# Side-chain swaps in a nanobody against an AAA family ATPase

A tryptophan in a loop of the target, an AAA family ATPase, is the most distinctive residue of the site, with several side chains of the starting nanobody gathered around its indole ring. All structures here are predicted, and every outcome is computed from them rather than measured.

Target sequence: MIIEEVSPGQKALYELATNANGEPELTISVNDQSITVNLAEKEQDVEVLVDISLGEGGTLIEGIGKWYVATIIIPPRTYHMVDTGQVNENGEPIMVPEADHVNPDNIKLCLWGLPEATVPTEGGSL

Starting nanobody: EVQLVESGGGLVQAGGSLRLSCVASGITVETHIMAWYRQPPGNERDWVATIYRGFTDYADSVKGRFTVSRDNAKNTLYLQMNSLEPEDTATYYCWDLRNSIWGQGTLVTVSS

The predicted pose of the binder on its target:
């Protein structure tokens, strides 16, 4: 996983783990709050950005809020070819695409500098 | 191919103003995390400002004096620098965080 710092200051904690289904999950934590994002569920055939923010009252949310905490950049899904075990009328193997498992090494995690207060006010930290 | 081209740097007296421009190609500045950094002579690059969607943030040393903005029609990022101080002397860089791409930089020299 590629880590980029957007701005200086204290950052959210993060943990990359594998769930019971073998899928990578990224947990973002600020103080006693956390959000877990299943990277395989978010992956699409196009690039996906998942924003984690502080909302009203300093609540950690997924989406656009008053202050960005983390932005997760998930690259487009990739595919490999799988032999069906069947042949066409010319005796050639019939191949079909299968999605690759999401590779955590290609995920970019952008970490924003947290406000000095855990409950941001209008237009920045206080 | 992604390119960022900074311009608008120059020599200015303390208390003066400059506006820097960063013209982007190969990306859309409206949807990217874009930032300004500066590298004072003999020092490391320091973060100056970030813009992402409707959010802006600034280093404490420039807050209230500098304003980051963008013109989406021109695919251009701006840094308005007011009340310039000699300590603002640096090469200023545009940054696209998503692609980890820098521009070539534009030099700002603030004389006392």
């Amino acid at each position: 996983m590629i880590i980029e710092e957007v701005s200086p200051g204290q950052k959210a904690l993060y943990e990359l783990a594998t769930n019971a289904n073998g899928e990578p999950e990224l947990t973002i934590s600020v103080n006693d709050q956390s959000i877990t994002v299943n990277l395989a569920e978010k992956e699409q055939d196009v690039e996906v950005l998942v924003d984690i923010s502080l909302g009203e009252g300093g609540t950690l949310i997924e989406g656009i809020g008053k202050w960005y905490v983390a932005t997760i950049i998930i690259p487009p899904r990739t595919y490999h070819m799988v032999d069906t075990g069947q042949v066409n009328e010319n005796g050639e193997p019939i191949m079909v695409p299968e999605a690759d498992h999401v590779n955590p090494d290609n995920i970019k995690l952008c970490l924003w500098g947290l406000p000095e207060a855990t409950v941001p006010t209008e237009g920045g930290s206080l | 191919e992604v390119q960022l081209v900074e311009s608008g740097g120059g020599l200015v007296q303390a208390g003066g103003s400059l506006r820097l421009s960063c013209v982007a190609s190969g990306i859309t500045v409206e949807t990217h995390i874009m930032a300004w950094y500066r590298q004072p002579p003999g020092n490391e690059r320091d973060w100056v400002a970030t813009i992402y969607r409707g959010f802006t943030d600034y280093a404490d040393s420039v807050k209230g004096r500098f304003t980051v903005s963008r013109d989406n029609a021109k695919n251009t990022l701006y840094l308005q620098m007011n009340s310039l101080e000699p300590e603002d002397t640096a090469t200023y860089y545009c940054w696209d965080l998503r692609n980890s791409i820098w521009g070539q930089g534009t030099l700002v020299t603030v004389s006392s």

Numbering is sequential along each chain, with no antibody scheme applied. The tryptophan is target W112, contacted by binder I33 in CDR1 and T50, Y52 and F55 in CDR2. Nearby, binder Y52 and R53 engage target D51. CDR3 reaches target E4, E47, I73 and K108, while framework W47 rests on target S7 and P8. Each variant is built from and compared with the incumbent, the best design so far.

## T50V

Predicted affinity is higher with T50V. Binder T50 packs against target V6 and W112, and valine keeps both contacts. The two side chains have nearly the same shape, but valine has a methyl in place of the hydroxyl. The gain probably comes from removing a polar group from between two nonpolar neighbors. This variant becomes the incumbent.

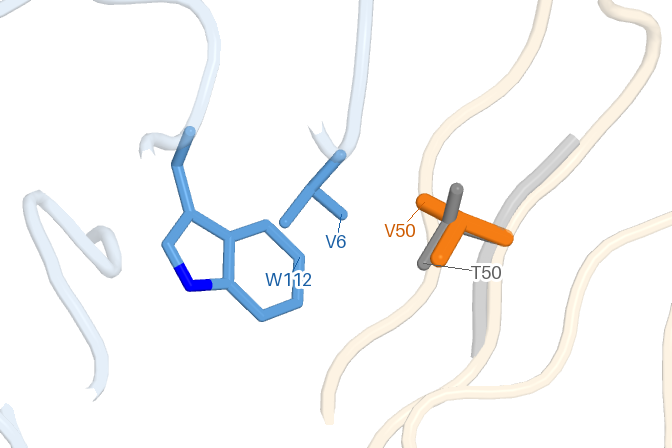
T50V beside target V6 and W112, with the old side chain in gray, the new one in orange and target residues in blue. The close-ups each come from a single predicted structure, whose polar contacts are dashed; a bond that most other predictions lack is treated as absent in the text.

## R53V/W95L

R53V/W95L is predicted to be strongly deleterious. In the incumbent, binder R53 forms a salt bridge with target D51 and lies against I64, while binder W95 only grazes target E4 and E5. Valine cannot form that bridge, but the variant has no reliable pose in which to examine contacts, and either swap could be responsible. Neither is kept.

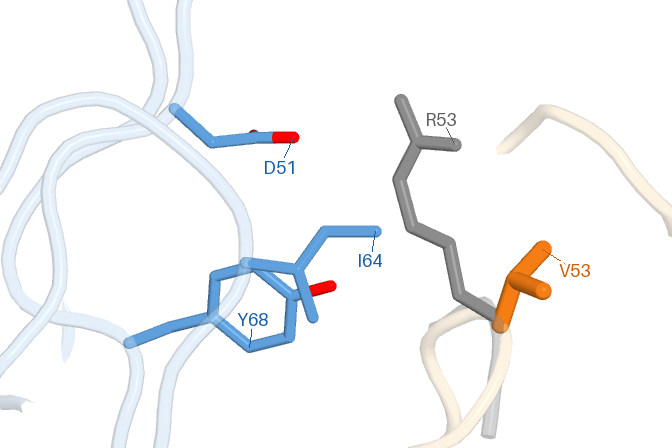
R53V near target D51, I64 and Y68, with the variant overlaid on the incumbent's pose.

## W95N/R98H

Predicted binding is improved by W95N/R98H. Binder N95 makes no consistent target contact, so little is surrendered with the tryptophan. At binder position 98, histidine gives up arginine's salt bridge to target E47, keeps the packing on I73 and the backbone hydrogen bond to K108, and adds contact with L49. Elsewhere, binder D57 loses target W67, and binder L97 loses target E4 and C110.

The E47 bridge appears dispensable, and a shorter side chain may sit better on the hydrophobic L49 and I73, although the two swaps cannot be credited separately. Both are carried forward.

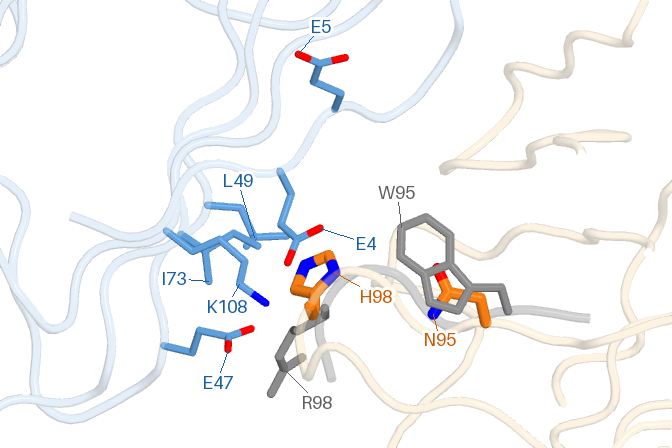
W95N/R98H with target E4, E5, E47, L49, I73 and K108.

## F55H/H98R

Predicted affinity is much lower for F55H/H98R. Binder F55 packs against three target aromatics, W67, Y68 and W112, whereas the smaller, more polar histidine misses W67. Binder R98 restores the salt bridge to target E47 and retains L49, I73 and K108. The recovered charge pair is not enough to sustain this combination, and the incumbent stays.

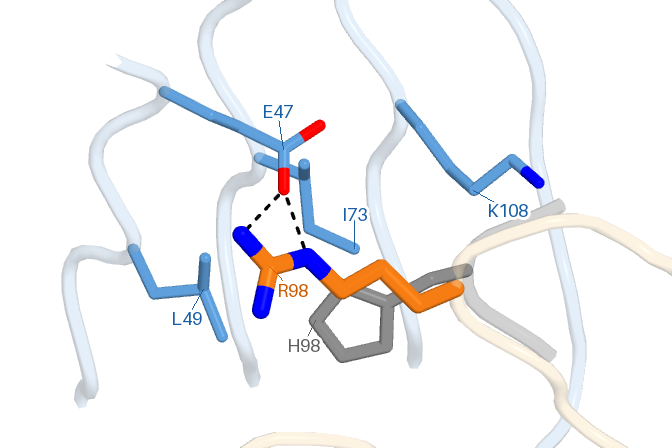
H98R with target E47, L49, I73 and K108.

## R53V/H98V

R53V/H98V is expected to help. Binder V53 loses the salt bridge to target D51, but still packs on I64 and gains a backbone hydrogen bond to Y68. Binder V98 lets go of target L49 while holding I73 and the backbone bond to K108. Binder I33 also loses a contact with target V6.

Valine's branched, nonpolar side chain is a plausible match for the isoleucine that each position faces. R53V also appeared in the much weaker R53V/W95L, so the missing bridge alone is unlikely to explain that result. The pair enters the incumbent, with the contribution of each swap unresolved.

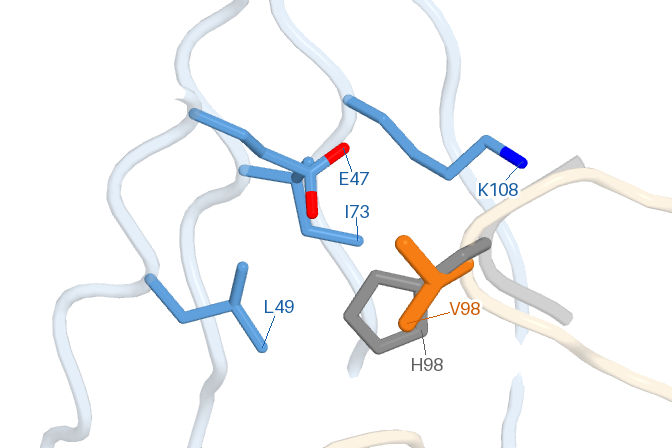
H98V with target E47, L49, I73 and K108.

## V98A

Predicted binding is sharply reduced by V98A, and no dependable pose emerges. Binder V98 covers target I73 and bonds to K108 through its backbone. Alanine has the same backbone groups but lacks two methyls. Since arginine, histidine and valine all reach I73, this single swap suggests that the position needs enough side chain to pack there. V98 is retained.

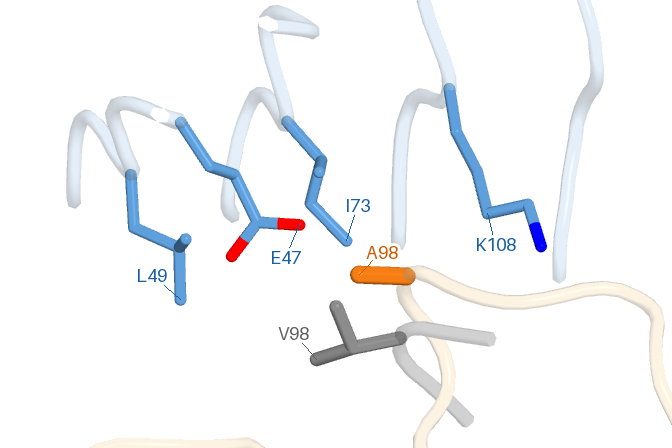
V98A with target E47, L49, I73 and K108.

## D57Y/S100H

D57Y/S100H is far inferior by the score. In the incumbent, binder D57 again lies against target W67, and binder S100 hydrogen-bonds to target E4 and K108. Both swaps put a ring in place of a short polar group, which could crowd either spot. The variant's placement is too uncertain to tell which, and it is set aside.

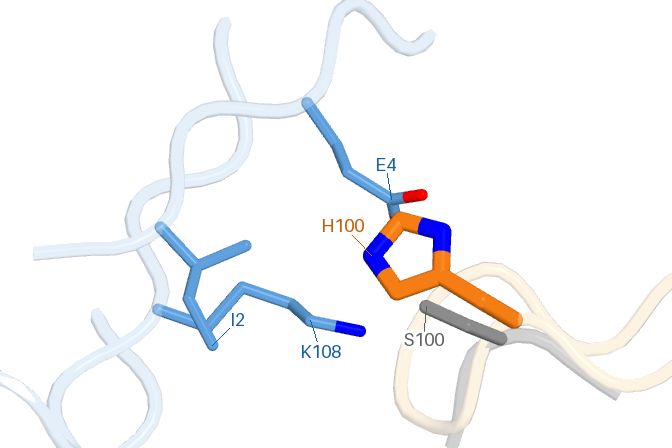
S100H near target I2, E4 and K108, with the variant overlaid on the incumbent's pose.

## F55Y/N99S

F55Y/N99S is expected to hurt. Binder Y55 keeps target Y68 and W112 but loses phenylalanine's contact with W67. Binder position 99 only brushes target K108, whether as asparagine or serine. The contacts point toward position 55, where the added hydroxyl may shift the ring, although N99S cannot be excluded. The incumbent is unchanged.

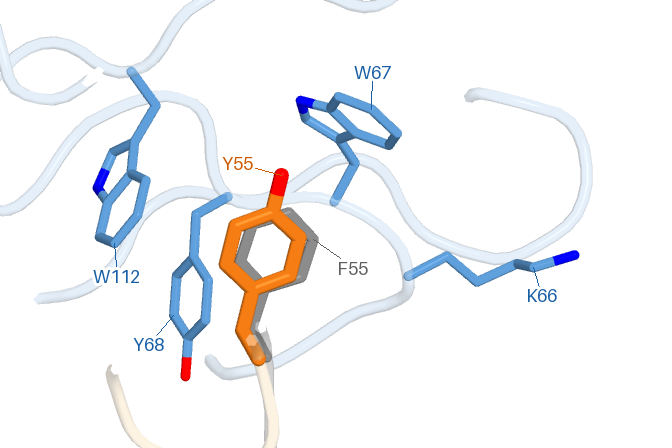
F55Y with target K66, W67, Y68 and W112.

## F55M/S100M

Predicted affinity is markedly lower with F55M/S100M. Binder M55 reaches target Y68 and W112 but not W67. Binder M100 merely packs against target E4, without serine's hydrogen bonds to E4 and K108, and binder W47 loses a hydrogen bond to the backbone of target V6. The variant thus sheds both aromatic and polar contacts, and is not adopted.

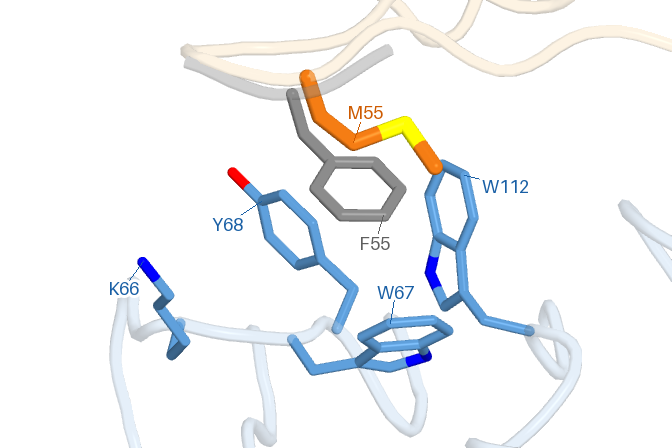
The F55M swap of F55M/S100M, with target K66, W67, Y68 and W112.

## F55M

On its own, F55M is predicted to be deleterious. Methionine again holds target Y68 and W112 while missing W67, suggesting that a flexible chain cannot cover this patch as a flat ring does. The penalty is smaller than for F55M/S100M, which implies that S100M adds a cost of its own in that background. F55 stays.

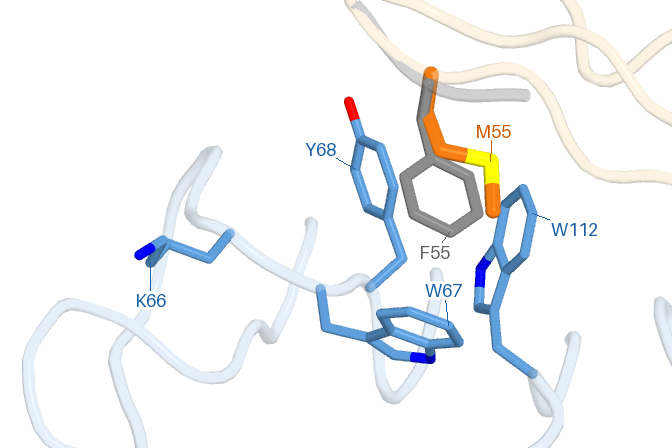
F55M alone, with target K66, W67, Y68 and W112.

## Y52M/S100W

Y52M/S100W is expected to hurt considerably. Binder Y52 packs against target L49, D51, Y68 and W112 and hydrogen-bonds to D51. Methionine offers neither the ring nor the hydroxyl, while tryptophan at binder position 100 puts a bulky indole where serine bridges target E4 and K108. No trustworthy pose is available to separate these effects, and both swaps are dropped.

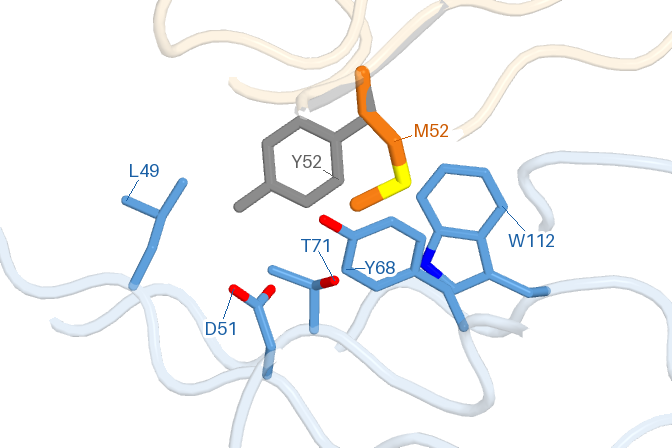
Y52M near target L49, D51, Y68, T71 and W112, with the variant overlaid on the incumbent's pose.

## F55L

Predicted binding is greatly reduced by F55L. Like histidine, tyrosine and methionine at this binder position, leucine contacts target Y68 and W112 but not W67. Hydrophobicity alone therefore seems insufficient, and the size and shape of the phenyl ring probably matter. The contacts do not explain why leucine fares worse than methionine. The incumbent keeps F55.

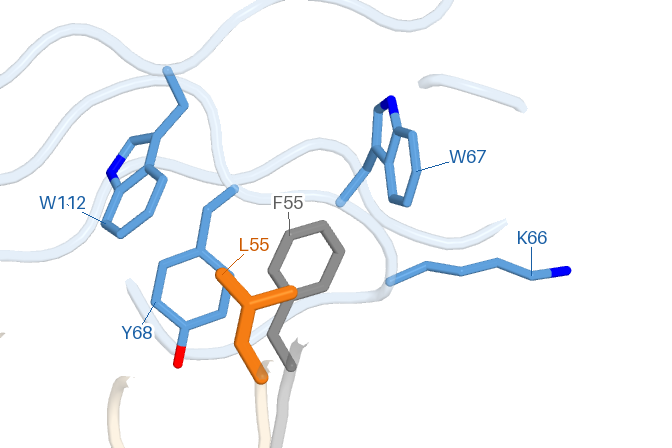
F55L with target K66, W67, Y68 and W112.

## I33F/V98R

The I33F/V98R variant is much inferior by the score and has no well-defined pose. Binder I33 fits against target T71, C110 and W112, where a phenyl ring may be too large. Binder R98 places a long, charged chain where valine meets target I73. Arginine is accommodated there in the starting design, which casts some suspicion on I33F, but the background has since changed. Neither swap is carried forward.

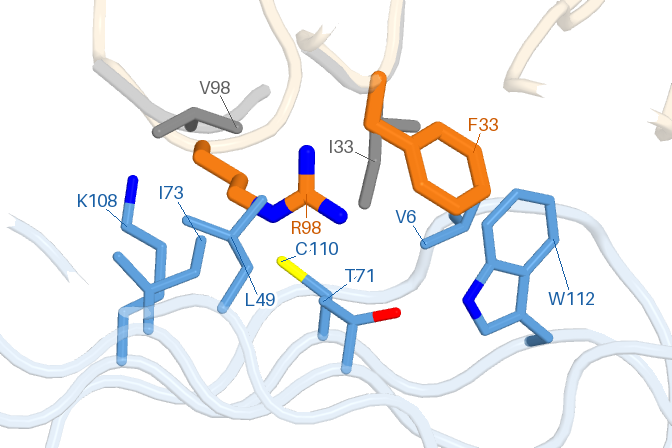
I33F/V98R near target V6, L49, T71, I73, K108, C110 and W112, overlaid on the incumbent's pose.

## F55K/V98R

F55K/V98R is predicted to be highly deleterious. Lysine brings a charge to binder position 55, where phenylalanine contacts target W67, Y68 and W112, and arginine replaces the binder valine that rests on target I73. The variant cannot be placed with confidence. The result agrees with the other replacements of F55 but does not isolate either swap, and the incumbent stands.

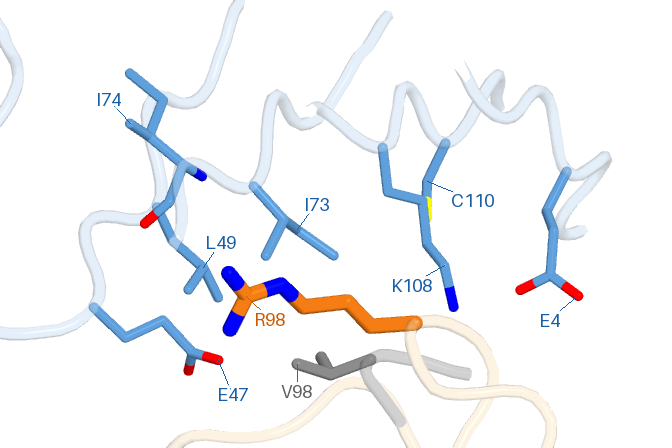
V98R near target E47, L49, I73 and K108, with the variant overlaid on the incumbent's pose.

## H32R/I33V

Predicted affinity is far lower for H32R/I33V. Binder H32 has only marginal contact with target E47, and although arginine could in principle pair with that carboxylate, no reliable pose supports this. Binder V33 is one carbon smaller than the isoleucine that packs on target T71, C110 and W112. It may leave a gap, or the arginine may disturb CDR1. The pair is discarded.

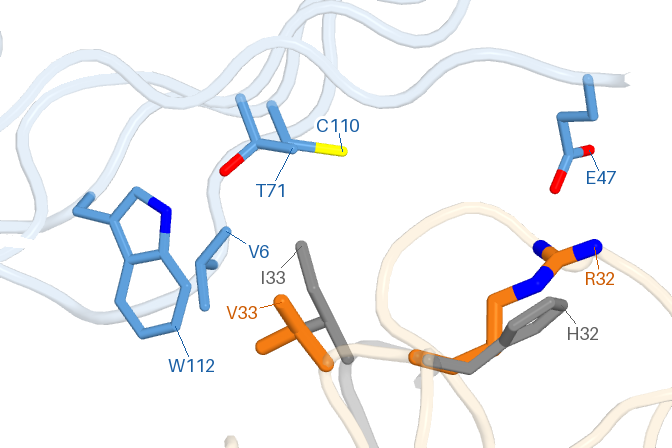
H32R/I33V near target V6, E47, T71, C110 and W112, overlaid on the incumbent's pose.

## L97Q/S100Q

Predicted binding is substantially reduced with L97Q/S100Q, and the pose is unresolved. Binder L97 packs on target V6 and makes a backbone hydrogen bond to K108, so glutamine sets a polar amide beside a nonpolar partner. At binder position 100, glutamine can form hydrogen bonds but may be too long to reproduce those of serine with target E4 and K108. Either could unsettle CDR3, and neither is kept.

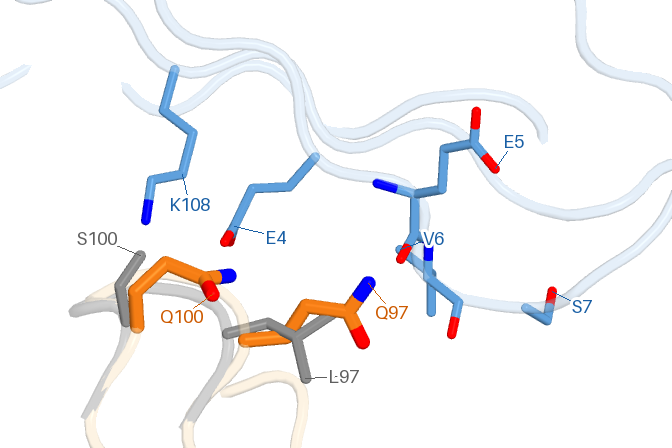
L97Q/S100Q near target E4, E5, V6, S7 and K108, overlaid on the incumbent's pose.

## V50T/V98I

V50T/V98I is expected to hurt a great deal. Binder T50 keeps valine's contacts with target V6 and W112, and binder I98 retains target I73 and K108 while adding L49. The contacts alone do not account for the loss. Restoring the hydroxyl at position 50 reverses a favorable swap and probably contributes, leaving the effect of isoleucine uncertain. The incumbent remains.

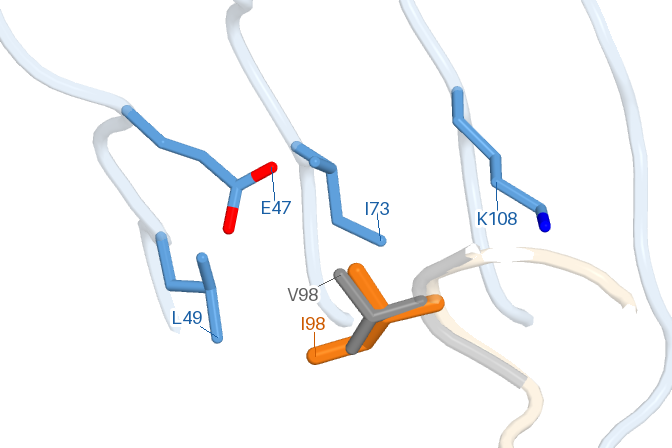
V98I with target E47, L49, I73 and K108.

## The overall best design

The best design is the incumbent established by R53V/H98V, which differs from the start by T50V/R53V/W95N/R98V. Its predicted affinity is much higher than that of the starting nanobody, and its interface is modelled with confidence.

Final sequence: EVQLVESGGGLVQAGGSLRLSCVASGITVETHIMAWYRQPPGNERDWVAVIYVGFTDYADSVKGRFTVSRDNAKNTLYLQMNSLEPEDTATYYCNDLVNSIWGQGTLVTVSS

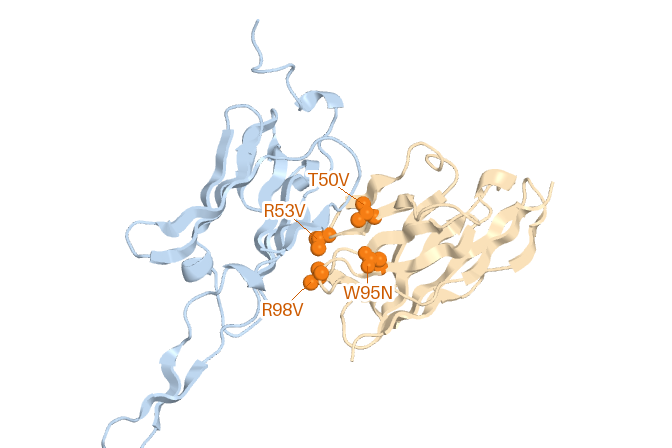
The whole final complex, with the target in pale blue, the binder in pale orange and the side chains that differ from the start as orange spheres.

## What this target wants from a binder

The predictions favor close, mostly nonpolar packing around target W112. The clearest preferences, each supported by single swaps, are valine over threonine at binder position 50, phenylalanine at 55 to span target W67, Y68 and W112, and valine over alanine at 98 to cover target I73. Binder I33, Y52 and L97 also carry the interface and are best retained, although each is changed only in a pair.

The favored polar contacts are hydrogen bonds: binder Y52 to target D51, binder S100 to target E4 and K108, and backbone-mediated bonds from binder W47 to target V6, V53 to target Y68, and L97 and V98 to target K108. The starting salt bridges to target D51 and E47 appear unnecessary, and the best design has valine in place of both arginines. Binder position 95 tolerates asparagine without a steady contact.

The predictions argue against polar groups facing target V6, against trimming binder position 98 to alanine, and against replacing F55 or enlarging S100.